# Reading an antibody interface with an eL8/eL30 family protein

The target was a ribosomal protein eL8/eL30/eS12/Gadd45 domain-containing protein from Clostridia. The site took in a strand and the loop following it, neighbouring helices, and stretches near both ends of the chain.

Target sequence: MENDKALSMLGICRRAGKLSCGHDAAQTAIKHGHAMLCLLSSDASERLCEEFERACSSEGRSVPLIKTGYTMQEIGHATSLRSAVLTVDDRGLASRIQTILNIAYGEDNV

Starting antibody Fv: VH: QVQLVQSGAEVKKPGASVKVSCKAFGYTFTDFFIHWVRQAPGQGLEWVGWIRTFNGKTNYAQKFQGRVTMTRDTSISTAYMELSRLRSDDTAVYYCARAHPLSPGLDIWGQGTMVTVSS VL: DIQMTQSPSSVSASVGDRVTIACRASESVVRFLNWYQQRPGKAPQLLIYAAKNLRSGVPSRFSGSGSGTDFTLTINSLQPEDFATYYCQQLSSTRFTFGGGTKLEIK

Predicted starting complex, target first:
């Protein structure tokens, strides 16, 4: 199994039933206010990235959008759902993923 | 403390190869990608490629395909970049830098390794 | 590969001035663009990620804006430590590219 904390966390989100994977599911989760974090694969098309930037920031929404360093295939291995876009639909799990990010960009690098 | 420490300066002749090391301290090496970026004297930054430390997969800039090899040794938290068939225009400072896969900014940089290629 | 063009290549300014540096992409990078500062003799440092978000510890006089192909970095009320070279970097494609840099010099 992988030693990657971020991929492992996505697997946890999947097993908890808290991922919406793929274009239609992620759009629905964003529009209905369930999406707490939106993730794009590194190989997501420009059109898909622009579409989801609009979705995440339209109509007063402020869903964080991150283009990850993971391909669709890598996401598929970790989540069993190969997709270029997915949402994390739980605030606690989304916060845990973003805590990994905050360590990378947090206060001093000590 | 979080830091990347690179190997010392190298002087090479055209046609030779160079291998630069980058050792990680103060964080879990396999959680971050390692990027390599070079800077010729008086010039701008040029991305060379990255390596995914947890599985060794690589992605190189087109101009370096066939001449660059990036590897890592997770047991000593060290990444390597090897550049072959050196030319005088490969003279540059070579930096390693890390990036989190969920937020791909290069947040910690090594001190740089000067590679000089002269005939 | 996506070509990144910075302008101007250099700019002279005084302490207290407002400076704007431009970065243009050959095709849309959406907002997946970073800014770096490099002081002479030092490694680059990340200033701004995702076009407009300041890294923790970066002074509020720095700001970034733009999306698509046209981006700017603005420094309000220049300080002596801001005299450096600034680079944009796109992260939209799988092969990253930097702009050519903008050198900010004291007038």
């Amino acid at each position: 199994m992988e030693n990657d904390k971020a991929l492992s966390m996505l697997g946890i989100c999947r097993r908890a039933g808290k991922l919406s994977c793929g274009h239609d599911a992620a759009q629905t989760a964003i529009k209905h206010g369930h999406a707490m974090l939106c993730l794009l694969s590194s190989d997501a098309s420009e059109r898909l990235c622009e579409e989801f930037e609009r979705a995440c920031s339209s109509e007063g929404r402020s869903v964080p959008l991150i283009k990850t360093g993971y391909t669709m295939q890598e996401i598929g291995h970790a989540t069993s759902l190969r997709s270029a876009v997915l949402t994390v639909d739980d605030r606690g799990l989304a916060s845990r993923i973003q805590t990994i990010l905050n360590i990378a960009y947090g206060e001093d690098n000590v | 403390q979080v830091q990347l420490v690179q190997s010392g300066a190298e002087v090479k002749k055209p046609g030779a190869s160079v291998k630069v090391s980058c050792k990680a301290f103060g964080y879990t090496f396999t959680d971050f990608f390692i990027h390599w970026v070079r800077q010729a004297p008086g010039q701008g930054l040029e991305w060379v490629g990255w390596i995914r430390t947890f599985n060794g997969k690589t992605n190189y800039a087109q101009k370096f395909q066939g001449r660059v090899t990036m590897t890592r040794d997770t047991s000593i938290s060290t990444a390597y970049m090897e550049l072959s068939r050196l030319r005088s225009d490969d003279t540059a400072v070579y930096y390693c830098a890390r990036a989190h896969p969920l937020s791909p900014g290069l947040d910690i940089w090594g001190q740089g390794t000067m590679v000089t290629v002269s005939s | 590969d996506i070509q990144m063009t910075q302008s101007p290549s250099s700019v002279s300014a005084s302490v207290g001035d407002r400076v704007t540096i431009a970065c243009r992409a050959s095709e849309s990078v959406v907002r997946f663009l970073n800014w770096y500062q490099q002081r002479p003799g030092k490694a680059p440092q990340l200033l701004i990620y995702a076009a407009k978000n300041l890294r923790s510890g970066v002074p509020s006089r720095f700001s970034g804006s733009g999306s698509g192909t046209d981006f700017t970095l603005t420094i309000n009320s220049l300080q002596p430590e801001d005299f450096a070279t600034y680079y944009c970097q796109q992260l939209s494609s799988t092969r990253f590219t930097f702009g050519g840099g903008t050198k900010l010099e004291i007038k």

Binder residues are labelled VH or VL and numbered sequentially along each chain, rather than by an antibody scheme. All structures and binding effects here were computed, not measured in experiments.

At the start, CDR-H3 lay against target A6, T68 to Y70 and the stretch from I100 to Y105. The other VH loops reached target D4, K5, G69 and E74, while VL covered target K67 and the helix carrying E46, E50 and E53. Each variant was built on the best design so far and compared with it.

## 1. VH S103Y

VH S103, in CDR-H3, touched target L101 and hydrogen-bonded to target Y105. With tyrosine in its place, predicted affinity fell sharply. No reliable pose emerged, but the ring was probably too bulky for the space.

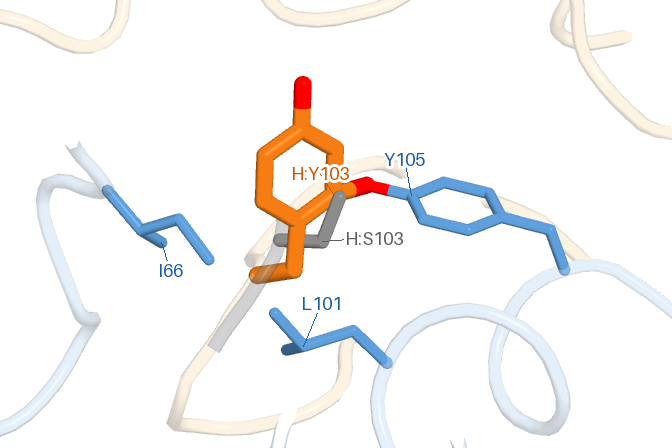
VH S103Y, with the old side chain in gray, the new one in orange, and target I66, L101 and Y105 in blue. These views use one predicted model apiece and draw its polar contacts as dashes; the text follows the consensus of the predictions, so the two can differ.

## 2. VH D31M

VH D31, in CDR-H1, formed a salt bridge with target K5. The methionine variant was predicted to bind far more loosely. Its contacts were uncertain, though a long hydrophobic side chain seemed a poor partner for lysine's charge.

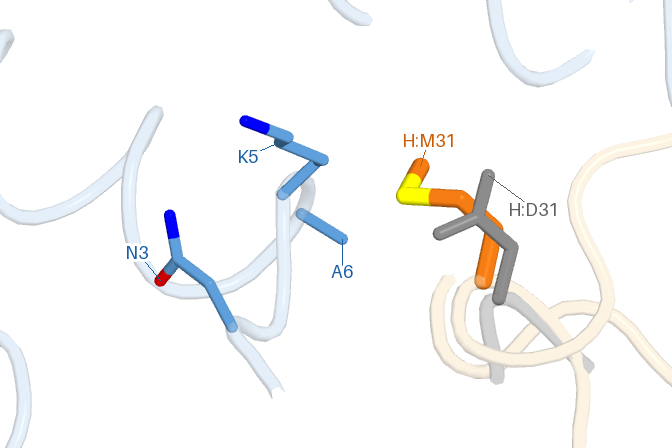
VH D31M beside target N3, K5 and A6.

## 3. VL R55M and VL S93G

VL R55, in CDR-L2, rested against target Y105, and VL S93, in CDR-L3, grazed target K67. Together the replacements were binding-neutral in the model and were not kept. VL M55 had no lasting contact, VL G93 still brushed the lysine, and the VH G105 backbone lost its hydrogen bond to target Y105. The lost contacts apparently mattered little.

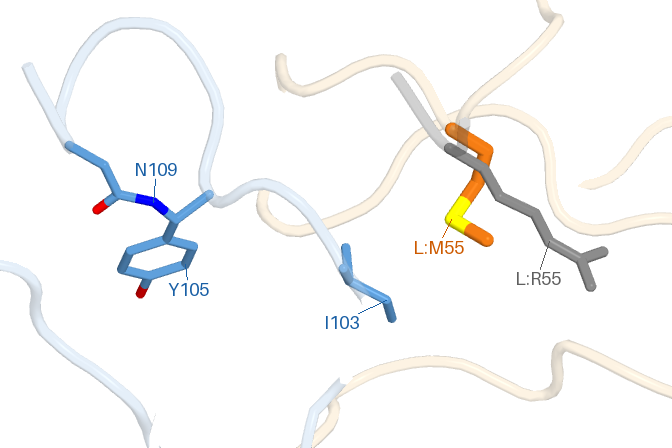
VL R55M with target I103, Y105 and N109.

## 4. VH D31T

Threonine replaced the aspartate paired with target K5, offering similar size without the charge. This left the antibody a weaker predicted binder. The complex could not be placed with confidence. The loss was smaller than with methionine, suggesting that a short polar side chain preserved part of aspartate's role.

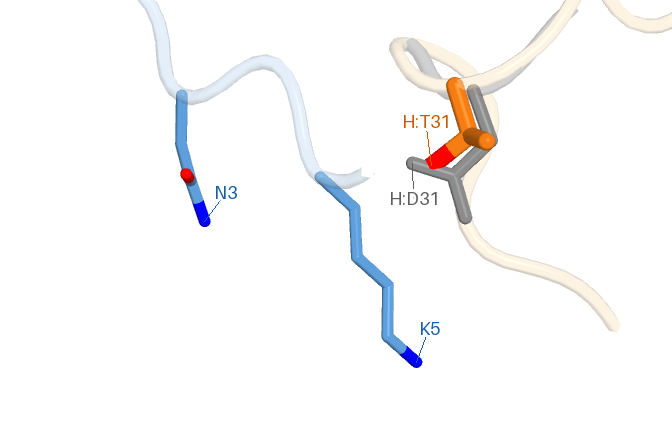
VH D31T near target N3 and K5.

## 5. VL F32Y

VL F32, in CDR-L1, nestled against target L40, C49 and K67. Computed binding for the tyrosine variant came out far below the best design so far. There was no dependable structure to inspect, but the added hydroxyl may have lacked room or a polar partner in this largely hydrophobic spot.

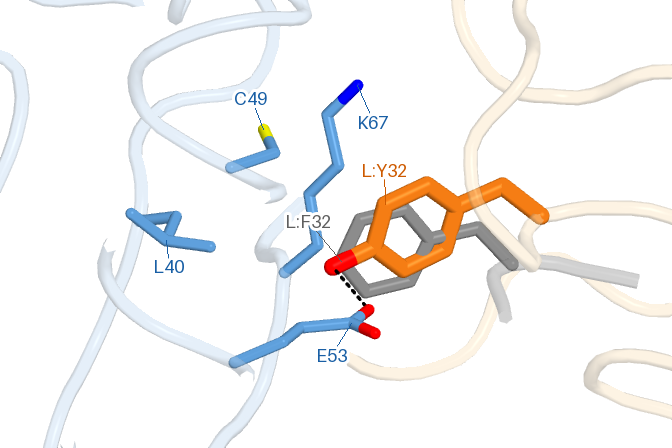
VL F32Y among target L40, C49, E53 and K67.

## 6. VH P101Y and VL R55Y

VH P101, in CDR-H3, touched target Y70 and shared a backbone hydrogen bond with target G69, while VL R55 met target Y105. After both replacements, predicted affinity dropped steeply. The pose was unresolved. Removing proline may have disturbed the loop's shape, although neither tyrosine was tested alone.

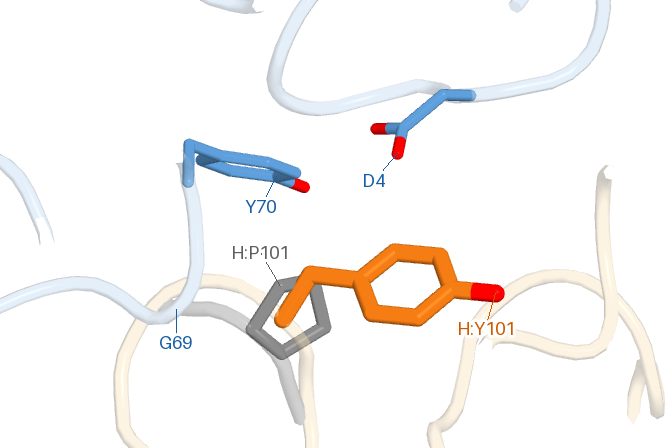
VH P101Y with target D4, G69 and Y70.

## 7. VH H100N

VH H100, in CDR-H3, leaned on target I100 and A104. With asparagine there, the antibody was expected to bind much less tightly. No trustworthy pose was found. The smaller amide perhaps covered this hydrophobic surface less well than the ring.

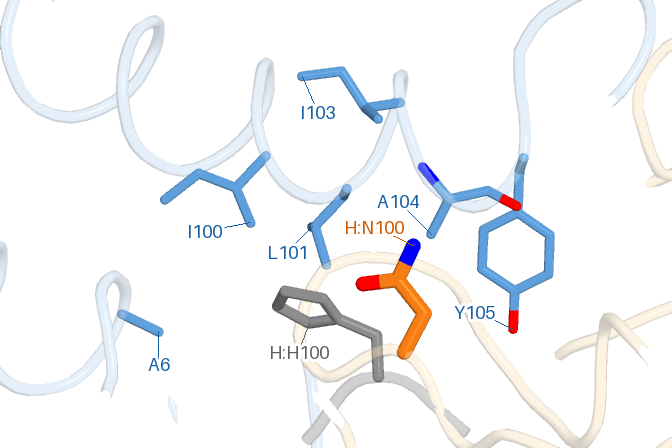
VH H100N laid onto the earlier design's pose, near target A6, I100, L101 and A104.

## 8. VH R52K

VH R52, in CDR-H2, hydrogen-bonded to the backbone of target G69 and formed a salt bridge with target E74. Lysine was a predicted gain for binding and was carried forward.

VH K52 kept both interactions and also lay against target E74. Nearby, VH F33 reached target Y70, VH F54 reached target L7, and VH T30 gained a hydrogen bond to the backbone of target N3. The more compact positive side chain probably let the loops settle closer.

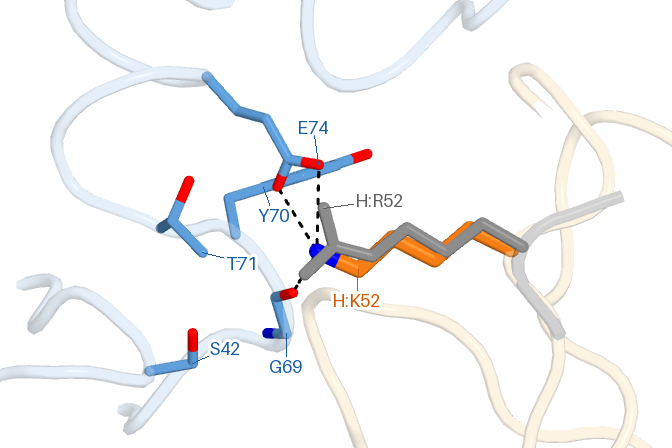
VH R52K beside target G69, Y70, T71 and E74.

## 9. VH D31S and VH F54R

VH D31 now touched target K5 without the salt bridge, and VH F54, in CDR-H2, contacted target D4, L7 and Y70. The two replacements made the antibody a far weaker binder in the model. Its placement was uncertain. Either could have been responsible, since earlier replacements of VH D31 had hurt, and arginine put a charge beside hydrophobic residues.

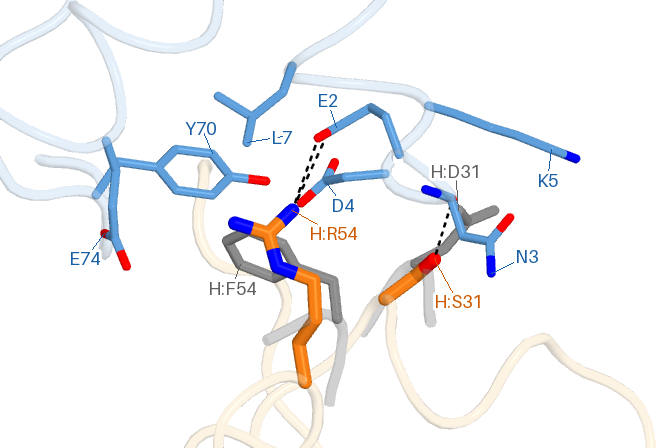
VH F54R and VH D31S with target D4, K5, L7 and Y70.

## 10. VL L91D

VL L91, in CDR-L3, only skimmed target K67. For the aspartate variant, computed binding showed a large loss. VL D91 made no stable contact, and the pose shifted, separating VH D31 from target K5, VH F33 from target Y70, and VH R72 from its salt-bridge partner, target E2. Despite the nearby lysine, the acid may have been partly buried and left unpaired.

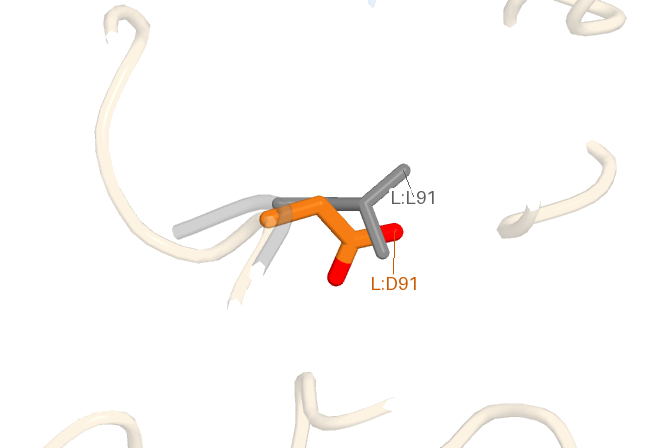
VL L91D, with no target residue close enough to be drawn.

## 11. VH S103A and VL Y49I

VH S103 touched target L101 and hydrogen-bonded to target Y105, which the framework residue VL Y49 also contacted. With both replacements, predicted affinity rose, and both were kept.

The pose shifted, with VH A103 against target L101 and VL I49 against target I103. Neither retained the contact with target Y105. VH D107 lost it too, while VH F32 left target A104 and VH R72 left target E2. Compact hydrophobic side chains may have suited this patch better, but the credit could not be divided.

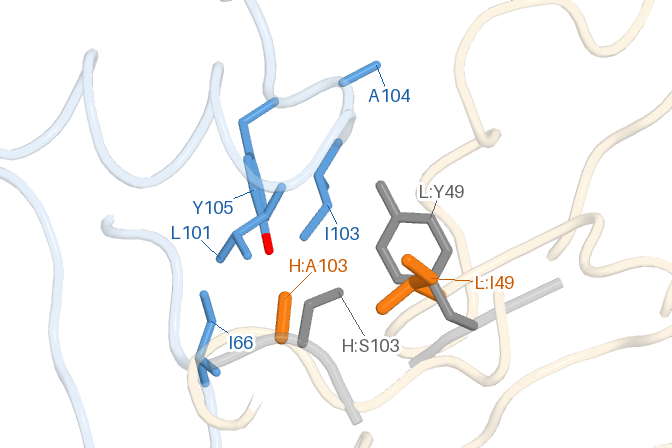
VH S103A and VL Y49I near target L101, I103, A104 and Y105.

## 12. VH F33N

VH F33, in CDR-H1, covered target G69 and Y70. The asparagine variant was predicted to bind about as tightly as the best design so far, and was not adopted. VH N33 made no persistent contact, VH F54 traded target L7 and Y70 for N3, and VH K52 fitted less closely against target E74. The ring appeared dispensable.

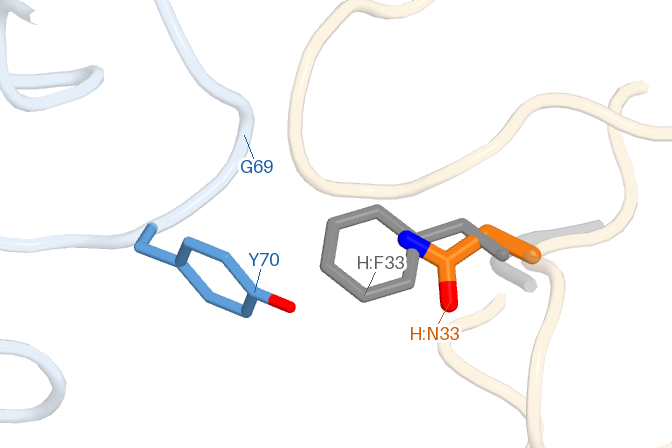
VH F33N beside target G69 and Y70.

## 13. VH K52R

This replacement restored arginine where lysine had linked target G69 and E74. It was a loss for predicted binding. The salt bridge survived, but the hydrogen bond to target G69 did not. VH F33 and F54 both lost target Y70, and the latter also lost target L7. Again, shape seemed to matter beyond charge.

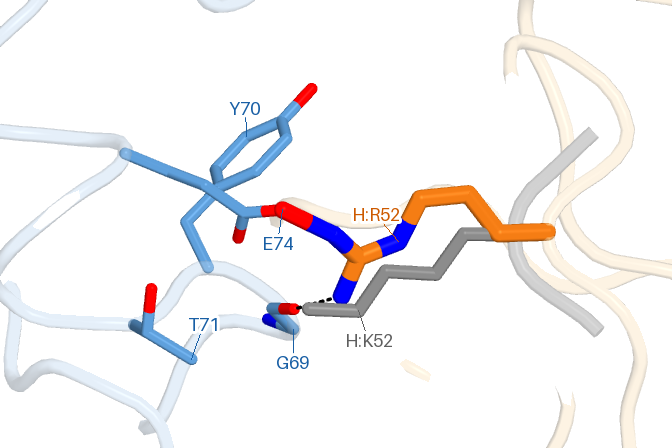
VH K52R with target G69, Y70, T71 and E74.

## 14. VH F54I

By now VH F54 touched target M1, D4, L7, Y70 and E74. Isoleucine made the predicted binding neither stronger nor weaker, and was not kept. VH I54 lay against target E2, N3 and D4, while VH N55 lost a hydrogen bond to target E74 and the packing of VH F33 and K52 loosened. The new contacts may have offset those losses.

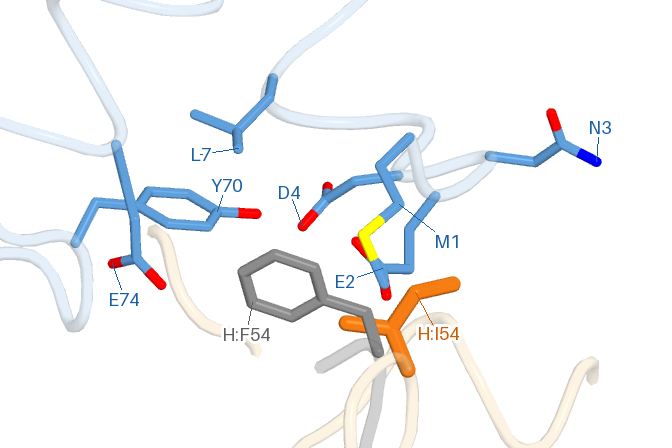
VH F54I among target M1, E2, N3, D4, L7, Y70 and E74.

## 15. VH F33G and VL S56P

VH F33 sat over target G69 and Y70, while VL S56, in CDR-L2, just reached target N102. Computed binding for this variant fell far short of the best design so far.

VH G33 had no lasting contact, and VL P56 remained marginal. The contacts did not explain the result, because asparagine had given up the same ones harmlessly. Flexible glycine, rigid proline or both may have altered loop shape.

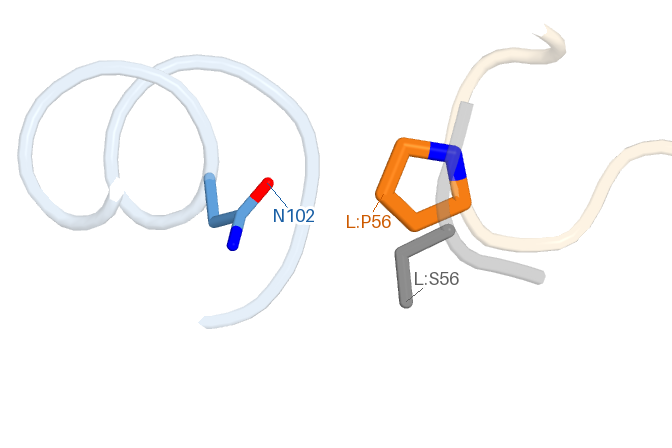
VL S56P near target N102.

## 16. VL L91Y

VL L91 still made only glancing contact with target K67. As a result of the change to tyrosine, predicted affinity increased, and the replacement was carried forward.

VL Y91 lay against that lysine and VL T94 gained contact with target S42, although VL F32 lost target L65. The longer aromatic side chain probably filled a gap, offering a flat surface to lysine's hydrocarbon stem.

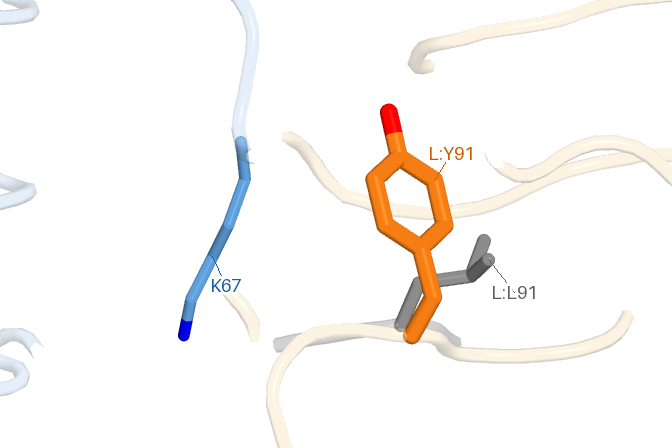
VL L91Y beside target K67.

## 17. VH L102I

VH L102, in CDR-H3, fitted among target A6, T68 and Y70. The isoleucine variant was predicted to bind more loosely. It kept target A6 and Y70 and exchanged T68 for I66 and I97. Branching nearer the backbone may have strained the fit despite those new neighbours.

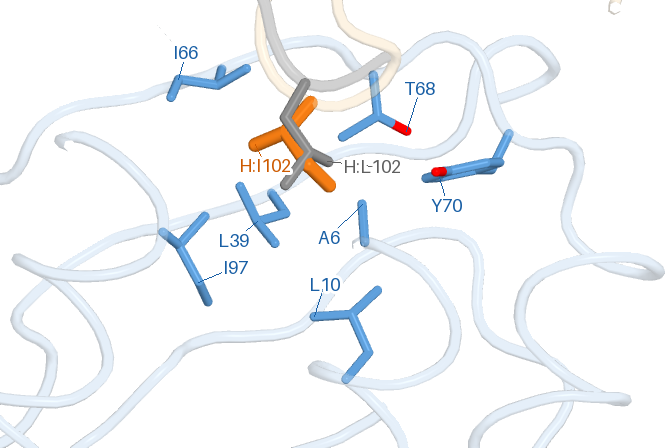
VH L102I among target A6, I66, T68, Y70 and I97.

## 18. VH K52N and VL Y91Q

VH K52 held target G69 and E74, and VL Y91 flanked target K67. Replacing both was a predicted loss for binding.

VH N52 made no stable contact, and VL Q91 scarcely reached the lysine. In the shifted pose, VL R55 regained target Y105, but VH D31, F33 and F54 lost contacts. Losing the salt bridge and the ring plausibly both contributed, though their effects were not separated.

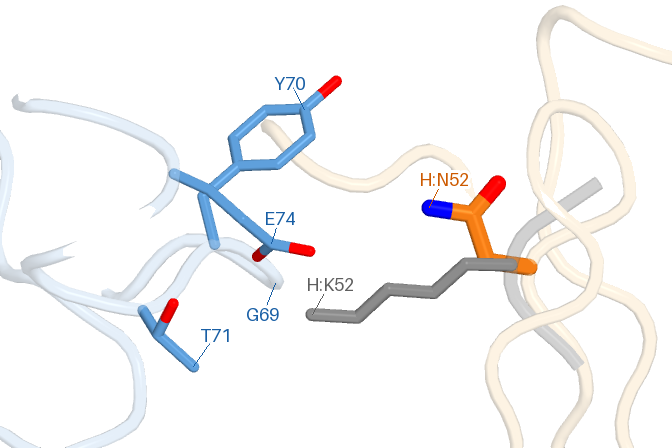
VH K52N with target G69, Y70, T71 and E74.

## What the predictions favored

The best design overall was variant 16, carrying VH R52K, VH S103A, VL Y49I and VL L91Y. It was predicted to bind far better than the start, with a confidently modelled interface.

Final sequences: VH: QVQLVQSGAEVKKPGASVKVSCKAFGYTFTDFFIHWVRQAPGQGLEWVGWIKTFNGKTNYAQKFQGRVTMTRDTSISTAYMELSRLRSDDTAVYYCARAHPLAPGLDIWGQGTMVTVSS VL: DIQMTQSPSSVSASVGDRVTIACRASESVVRFLNWYQQRPGKAPQLLIIAAKNLRSGVPSRFSGSGSGTDFTLTINSLQPEDFATYYCQQYSSTRFTFGGGTKLEIK

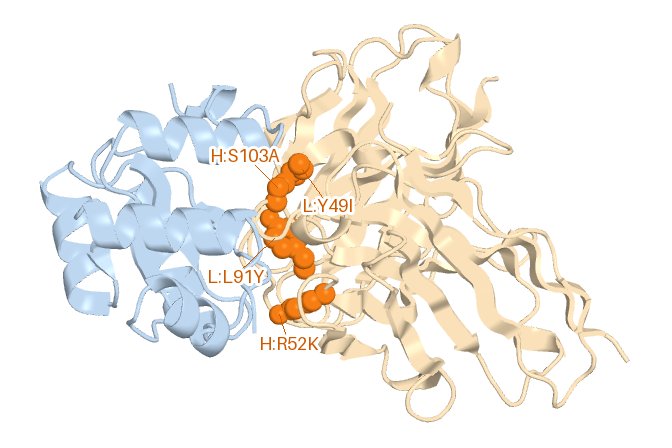
The final complex, with the target in pale blue, the binder in pale orange, and side chains that differ from the start as orange spheres.

In CDR-H3, the predictions favored a close fit: histidine at VH 100 against target I100, leucine at VH 102 among target A6, T68 and Y70, and a small residue at VH 103. Alanine there helped when paired with isoleucine at VL 49. Proline at VH 101, replaced only alongside another change, supplied the backbone hydrogen bond to target G69.

Around that core, they favored aspartate at VH 31 beside target K5, and lysine over arginine at VH 52 to link target G69 and E74. Target K67 was best flanked by aromatic rings, phenylalanine at VL 32 and tyrosine at VL 91. There was more freedom at VH 33, VH 54 and VL 55, which tolerated asparagine, isoleucine and methionine respectively.

The predictions argued against bulk at VH 103, isoleucine at VH 102, a hydroxyl on the VL 32 ring and an acid at VL 91. They also disfavored combining glycine at VH 33 with proline at VL 56, even though the contacts at stake looked dispensable.